User: The target is dihydroorotate dehydrogenase from Alphaproteobacteria, and the design is a 94-residue minibinder.

Target sequence: MKLVFKICLYSEWQEAVNKGVYTGSALDLRDGFIHLSSSDQVIETAQLHFMNISDLLLVAVDPAGLDIRYEESRNGQMFPHLFSDLPVSAAVNVQPISMDADGVPIITADMLAAASA

Starting design: SEEEREKRKFKKLLEYMKKQIDEIQKRYEKYFKRLAEEGGSEESKREARRFFRLMRYLREAYEKLKEKQDAGEPLSSAEEKILYEALEVLEYYQ

A model of the two together, with the target as the first chain:
Amino acid sequence: MKLVFKICLYSEWQEAVNKGVYTGSALDLRDGFIHLSSSDQVIETAQLHFMNISDLLLVAVDPAGLDIRYEESRNGQMFPHLFSDLPVSAAVNVQPISMDADGVPIITADMLAAASA
Amino acid sequence: SEEEREKRKFKKLLEYMKKQIDEIQKRYEKYFKRLAEEGGSEESKREARRFFRLMRYLREAYEKLKEKQDAGEPLSSAEEKILYEALEVLEYYQ
């Protein structure tokens, strides 16, 4: 089973924990689905959109039973889009994302594999 | 000072955010209410739900950022991201 990933703000995830579901960012709500990434997409997503951002989380999601549709997006790649709210119970691992000295998010292979263990 | 310039910029951006939220709600509210109540398709109902969920999110985000402004506190980088994503979304509806 292949996990999918969401990069989100700590404050957004904490609200989701309190409510039982994560409803998405402003961009997710505009688009009508939650933007997720596969393991081979998430590092580029972090570098493109999350440079120099404090308090980021990497949320690993078990896709089983979720309405996830792969749709063409950035550079013709197929990205997982979740057409529902994300139940907090579907998150199998949640890790903080640190920045390096240049403000680049640090996402390691071990972080991506953590929930599989 | 530079701190005063950032506070003034932030104040202007929040005023713009509030104005855009109010204008977009006024422009589209009746249409999406009708679509939610009288629309015959699942697509129509989903579109209406998307609009109202987004407007609720934006107003809540505005209130949290406004509270920071009223306290005289600077925005964190996470709060700046919330602000700029909200502005990007609002321009989609222009």

How does the binder sit?

Expert: All structures and outcomes here are computed predictions, with no binding measurements behind them. The binder uses its second and third helices. On the second, Arg50, Leu54 and Tyr57 gather around target Leu29, while Arg53 and Lys64 form salt bridges with target Asp85 and Glu15. The third runs from Ser77, beside target Ser54, to Tyr92, against target Arg30.

User: For the first trial, sort the binder mutations I82V+E88N: stronger, weaker or no change?

Expert: Weaker, by prediction, so the start remains the working design. In the binder's third helix, Ile82 rests against target Leu9, which the shorter valine hardly reaches. Asn88 replaces a salt bridge to target Arg30 with a hydrogen bond and leaves target Leu27. Binder Glu85 gains contact with target Ala26, apparently without compensating. Either mutation could be responsible.

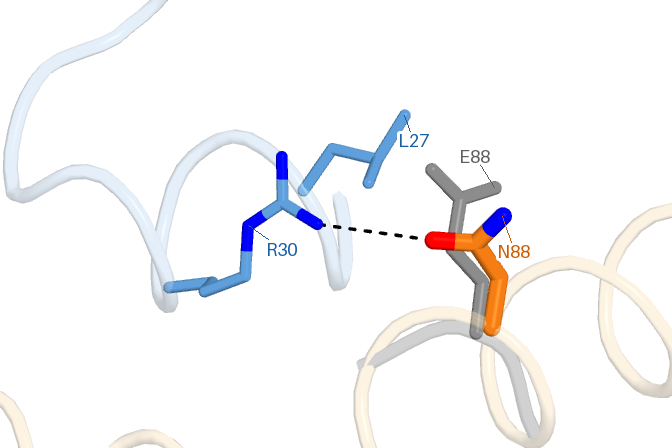
E88N near target Leu27 and Arg30, with the old side chain gray, the new one orange and target residues blue. Here and below, any dashes link polar atoms that lie close in one sampled model; the discussion ignores those that don't recur across predictions.

User: Does R53K+R59K improve binding?

Expert: No, predicted binding is neither better nor worse, and the pair is dropped. Both mutations conserve positive charge on the binder's second helix. Lys53 still pairs with target Asp85, and position 59 has no lasting target contact with either side chain.

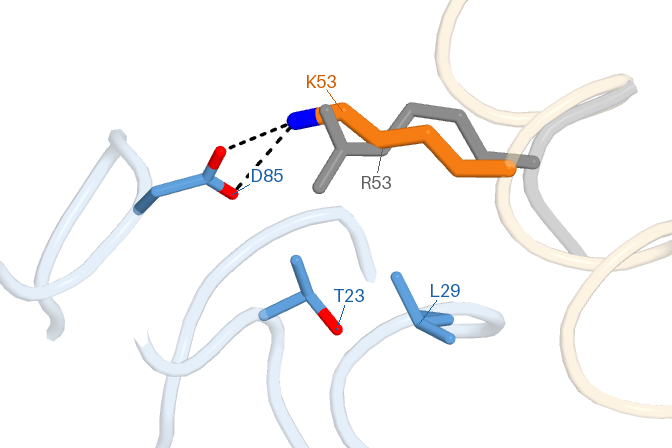
R53K with target Thr23, Leu29 and Asp85.

User: Is S76T a gain or a loss?

Expert: Seemingly neither; the prediction is a wash. This binder loop residue only grazes target Ser54, with or without threonine's extra methyl group. Serine stays.

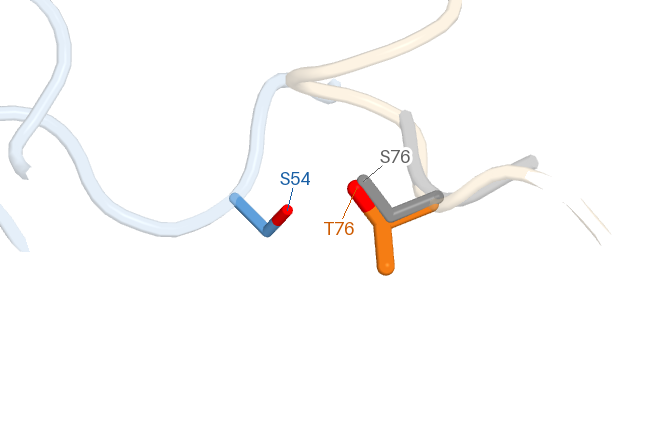
S76T beside target Ser54.

User: Would L54E+S77R make the binder better?

Expert: Probably not; it is predicted to be far worse and is discarded. Binder Leu54 lies against target Leu29 and Arg30, while binder Ser77 hydrogen-bonds to target Ser54 and the backbone of target Asn52. The variant cannot be placed reliably, so its contacts are unknown. Charge at a packing site or bulk at a close polar site could each be harmful.

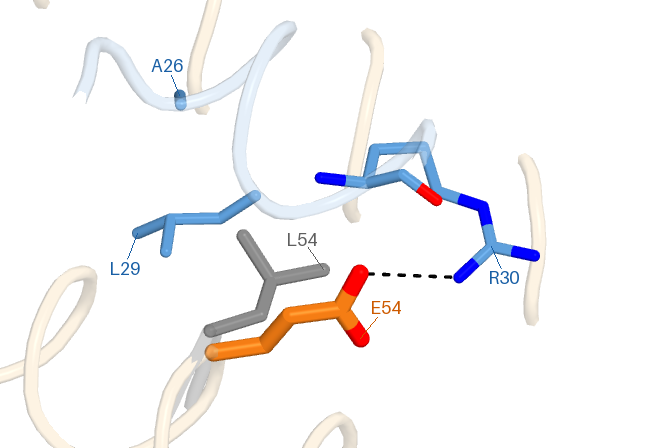
L54E with target Ala26, Leu29 and Arg30.

User: Where does L54R+K64E belong: stronger, weaker or unchanged?

Expert: Much weaker in the prediction, and it is not kept. No dependable binding mode emerges. Binder position 54 again exchanges a hydrophobic side chain for a charged one, and reversing the charge of binder Lys64 could turn attraction to target Glu15 into repulsion. The two effects cannot be separated.

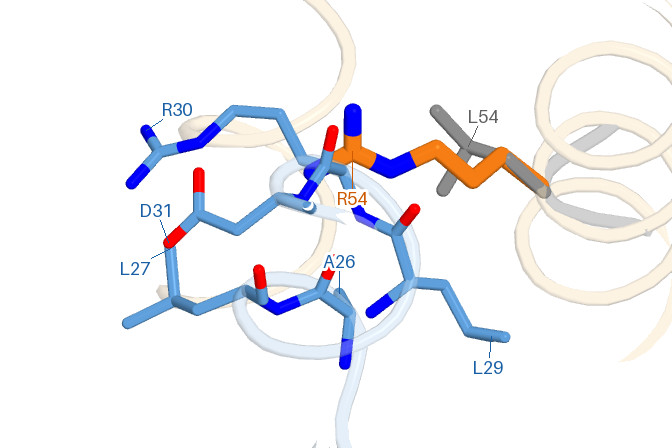
L54R, overlaid on the earlier design's pose, near target Leu29, Arg30 and Asp31.

User: Is Y92W an improvement?

Expert: No, modelled binding is about the same, so tyrosine stays. Near the end of the binder's third helix, either aromatic ring leans on target Arg30, and the larger one finds no additional partner.

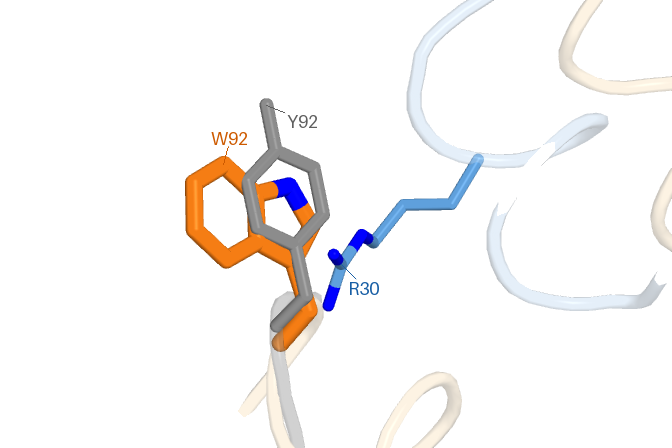
Y92W beside target Arg30.

User: Does K81R come out as a gain or a loss?

Expert: Seemingly neither, as computed, and it is not adopted. Like lysine at this third-helix position, arginine hydrogen-bonds to the backbone of target His49 and lies along target Phe50 and Ile53. Both offer a long carbon stem with a positive tip. Binder Glu85 also picks up target Ala26, with no evident benefit.

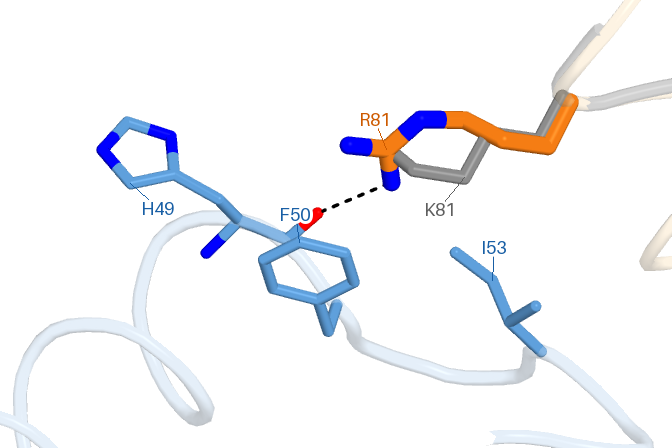
K81R with target His49, Phe50 and Ile53.

User: Would K81Q make a better binder?

Expert: Probably not; the prediction looks worse, so lysine remains. Glutamine still touches target Ile53 but loses target Phe50 and the hydrogen bond to target His49. This suggests that binder position 81 needs to cover more of the hydrophobic patch than glutamine's polar amide manages.

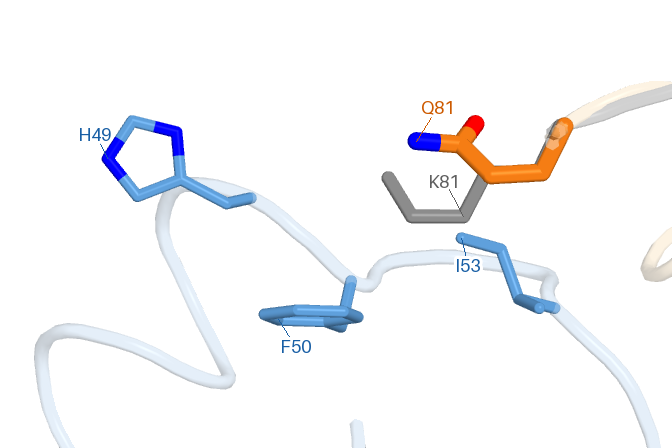
K81Q with target His49, Phe50 and Ile53.

User: Is R50K stronger, weaker or no change?

Expert: No change is predicted, and arginine stays. On the binder's second helix, Arg50 touches target Leu29 and Gly32 and hydrogen-bonds to the backbone of target Asp31. Lysine keeps only the glycine contact, so the others appear dispensable.

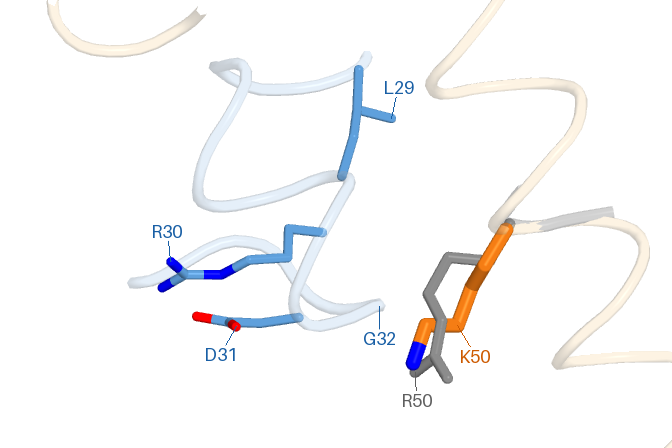
R50K with target Leu29, Arg30, Asp31 and Gly32.

User: Does A78T+E85M represent an improvement?

Expert: No, it is a large predicted regression and is set aside. In the binder's third helix, Ala78 skims target Leu9, Ile53 and Ser54, and binder Glu85 rests on target Leu27. The variant has no trustworthy placement. Branched threonine may crowd a close approach, or methionine may lack a useful polar tip, but neither is tested alone.

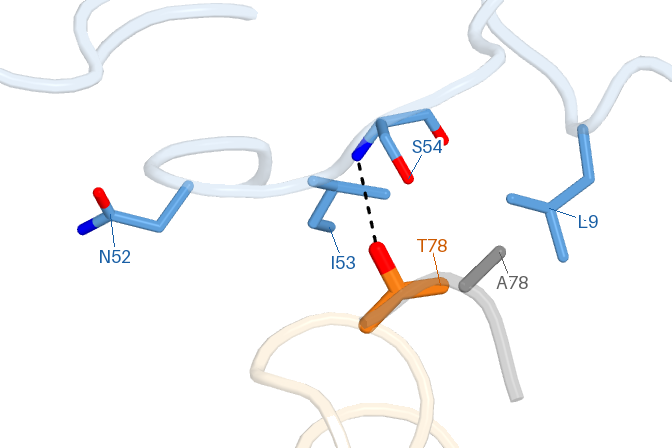
A78T with target Leu9, Asn52, Ile53 and Ser54.

User: Would you call Y57F+K81G a gain or a loss?

Expert: Seemingly a heavy loss, with the predicted complex too uncertain to read, so neither mutation is kept. Phenylalanine lacks the hydroxyl through which binder Tyr57 hydrogen-bonds to target Glu12. Glycine removes the side chain covering target Phe50 and Ile53 and may loosen the binder's helix. Either could contribute.

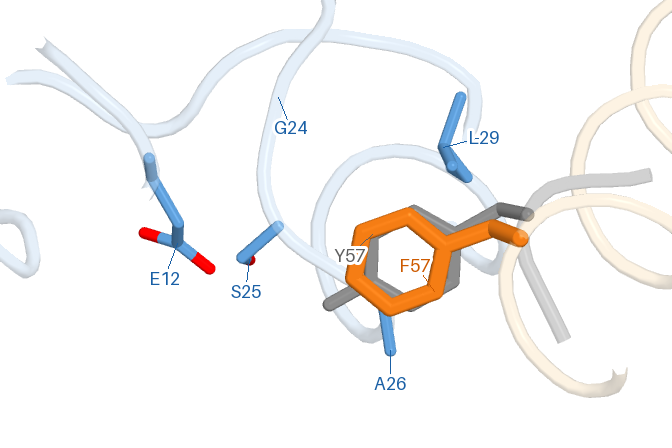
Y57F near target Glu12, Ala26 and Leu29.

User: Would A36L+R53K help the binder?

Expert: Probably not; it looks unchanged in the prediction and is left out. Position 36, on the binder's first helix, has no consistent target contact before or after. Binder Lys53 keeps the salt bridge to target Asp85 and adds contact with target Leu29, while binder Glu60 pairs with target Lys19. Extra contacts need not mean a better design.

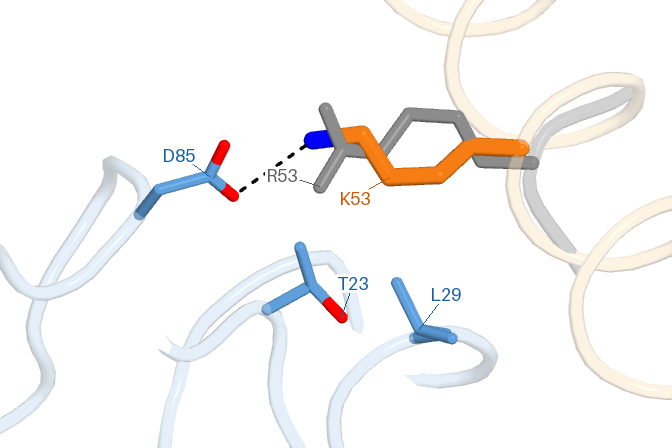
R53K beside target Thr23, Leu29 and Asp85.

User: How does L54A+Y57F sort: stronger, weaker or unchanged?

Expert: Far weaker, as modelled, and it is rejected. The variant settles into no reliable position. Alanine shortens the binder side chain that meets target Leu29 and Arg30, and phenylalanine cannot hydrogen-bond to target Glu12. Together they may undermine the second helix's hold, though their shares are unknown.

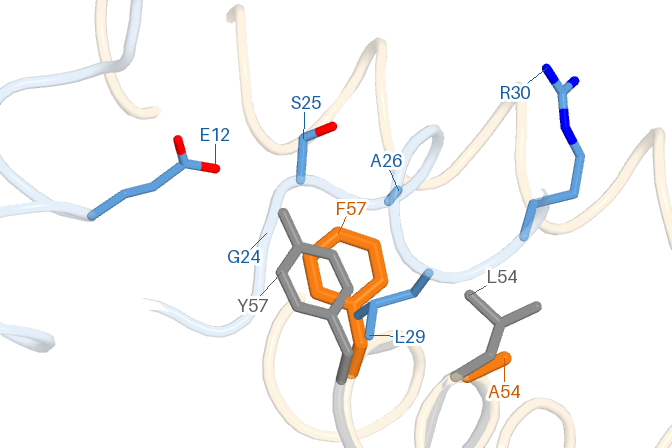
L54A and Y57F, overlaid on the earlier design's pose, near target Glu12, Ala26, Leu29 and Arg30.

User: Does P74L+K81H improve binding?

Expert: Yes, an improvement is predicted, and both mutations enter the working design. Binder loop position 74 makes no steady target contact as proline or leucine. Binder His81 gives up the hydrogen bond to target His49, keeps target Phe50 and Ile53, and adds target Leu9. A ring may fit this hydrophobic patch well, although the loop change could also matter.

Elsewhere, binder Glu88 loses its salt bridge to target Arg30. Binder Glu85 gains packing and a hydrogen bond to the backbone of target Ala26, but these also appear with I82V+E88N and K81R, so they are unlikely to explain the gain alone.

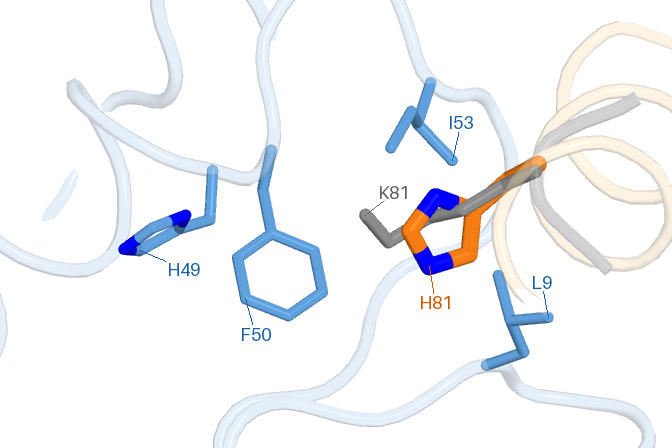
K81H with target Leu9, His49, Phe50 and Ile53.

User: On this working design, is S76T a gain or a loss?

Expert: Seemingly a wash again in predicted binding, so serine stays. Threonine brushes target Ser54, where binder Ser76 now has no regular contact, but so light a touch appears to add nothing.

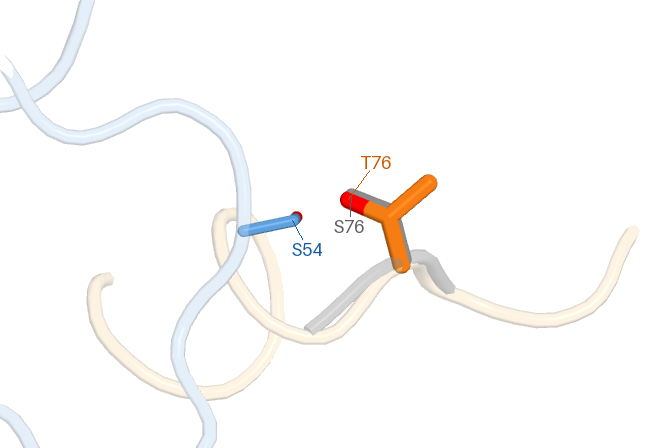
S76T next to target Ser54.

User: Would R53K alone make this binder better?

Expert: Probably not; here it is predicted to be worse, and arginine is retained. Binder Arg53 now lies against target Leu29 as well as pairing with target Asp85. Lysine keeps only the salt bridge, and neighboring binder Leu54 loses contact with target Arg30. The lost packing may be the cost. Since lysine is tolerated in the earlier paired trials, its effect seems to depend on the surrounding sequence.

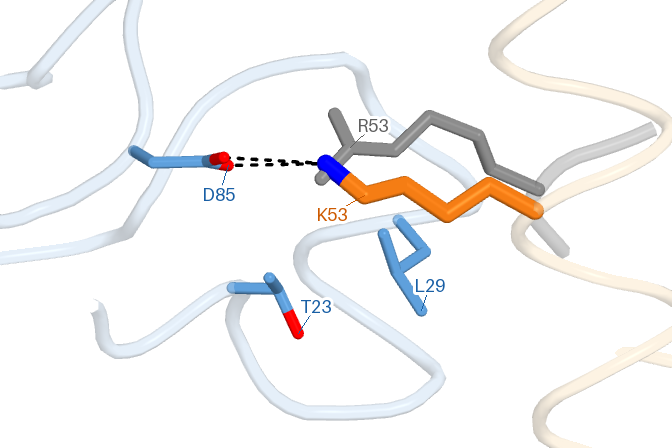
R53K near target Thr23, Leu29 and Asp85.

User: Sort L54F+E85V: stronger, weaker or no change?

Expert: Much weaker by prediction, so it is dropped. Binder Phe54 meets target Leu29 and Arg30 as leucine does. Binder Val85, however, scarcely reaches target Ala26 and Leu27 and cannot make glutamate's hydrogen bond to the target backbone. The visible loss is at binder position 85, but phenylalanine's bulk may also hurt.

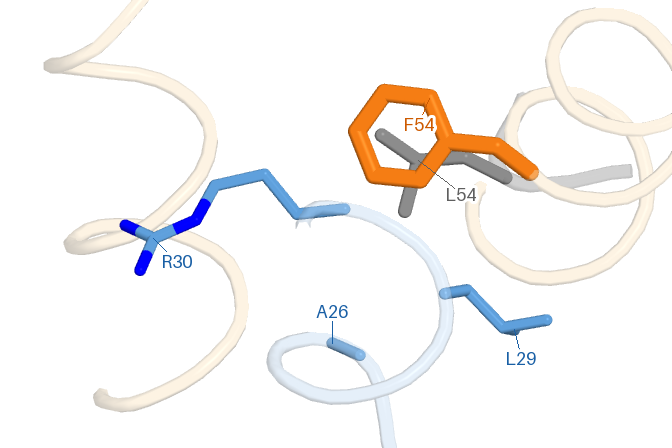
L54F with target Ala26, Leu29 and Arg30.

User: Is K30E an improvement in binding?

Expert: Yes, a computed improvement, and it joins the working design. Position 30 lies on the binder's first helix and has no persistent target contact as lysine or glutamate, so contacts do not explain the result. The reversal might ease repulsion within a helix rich in lysine and arginine, but that is conjecture.

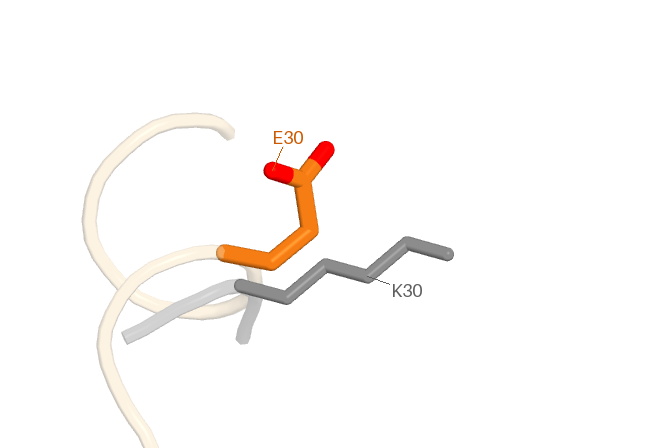
K30E on the binder, with no target residue near enough to draw.

User: Is R53L+A78D a gain or a loss?

Expert: Seemingly a large loss in predicted binding, and it is not carried forward. Binder Leu53 keeps target Leu29 but cannot form the salt bridge to target Asp85, which binder Arg49 takes up instead. Binder Ala78 now hydrogen-bonds through its backbone to target Ser54. Aspartate preserves that bond and adds another, but brings negative charge close to target Asp55. Repulsion, the loss of arginine or both may outweigh the new contacts.

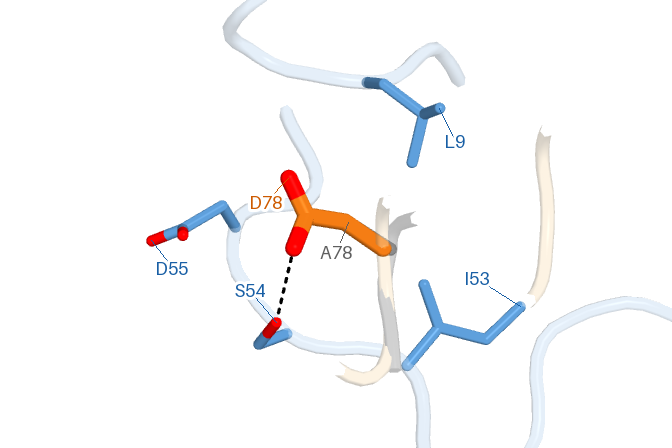
A78D with target Leu9, Ile53, Ser54 and Asp55.

User: Which design comes out best overall?

Expert: The one carrying K30E+P74L+K81H. It is predicted to bind better than the start, and its interface is modelled with confidence.

Final design: SEEEREKRKFKKLLEYMKKQIDEIQKRYEEYFKRLAEEGGSEESKREARRFFRLMRYLREAYEKLKEKQDAGELLSSAEEHILYEALEVLEYYQ

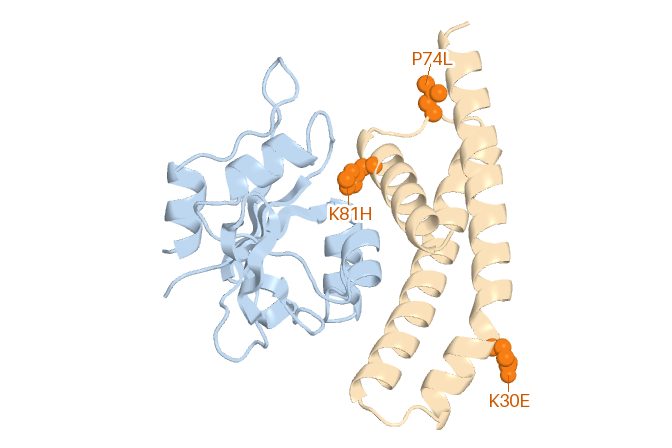
The final complex, with the target pale blue, the binder pale orange and side chains that differ from the start as orange spheres.

User: What does this target want from a binder?

Expert: The predictions favor two helices combining hydrophobic packing with well-placed polar groups. On the binder's second helix, that means Arg53 reaching target Leu29 and Asp85, a medium-sized hydrophobic Leu54 against target Leu29 and Arg30, Tyr57 offering its hydroxyl to target Glu12, and positive Lys64 facing target Glu15.

On the third helix, they favor small residues at 77 and 78 beside target Ser54, and a side chain at 81 covering target Phe50 and Ile53. In the best design that is histidine, which joins binder Ile82 against target Leu9. Binder Glu85 hydrogen-bonds to the backbone of target Ala26, and binder Val89, never varied, lies against target Ala26, Leu27 and Arg30. Binder positions 50, 76 and 92 tolerate conservative changes, while glutamate at 30 helps without direct contact.

The predictions disfavor glutamine at binder position 81 and, after P74L+K81H, lysine at 53. They also go against variants that charge or resize Leu54, remove the Tyr57 hydroxyl, enlarge Ser77 or Ala78, make Glu85 hydrophobic, or put acidic groups by target Glu15 or Asp55. Those last warnings all come from paired mutations, so each marks a risk whose individual cost is unknown.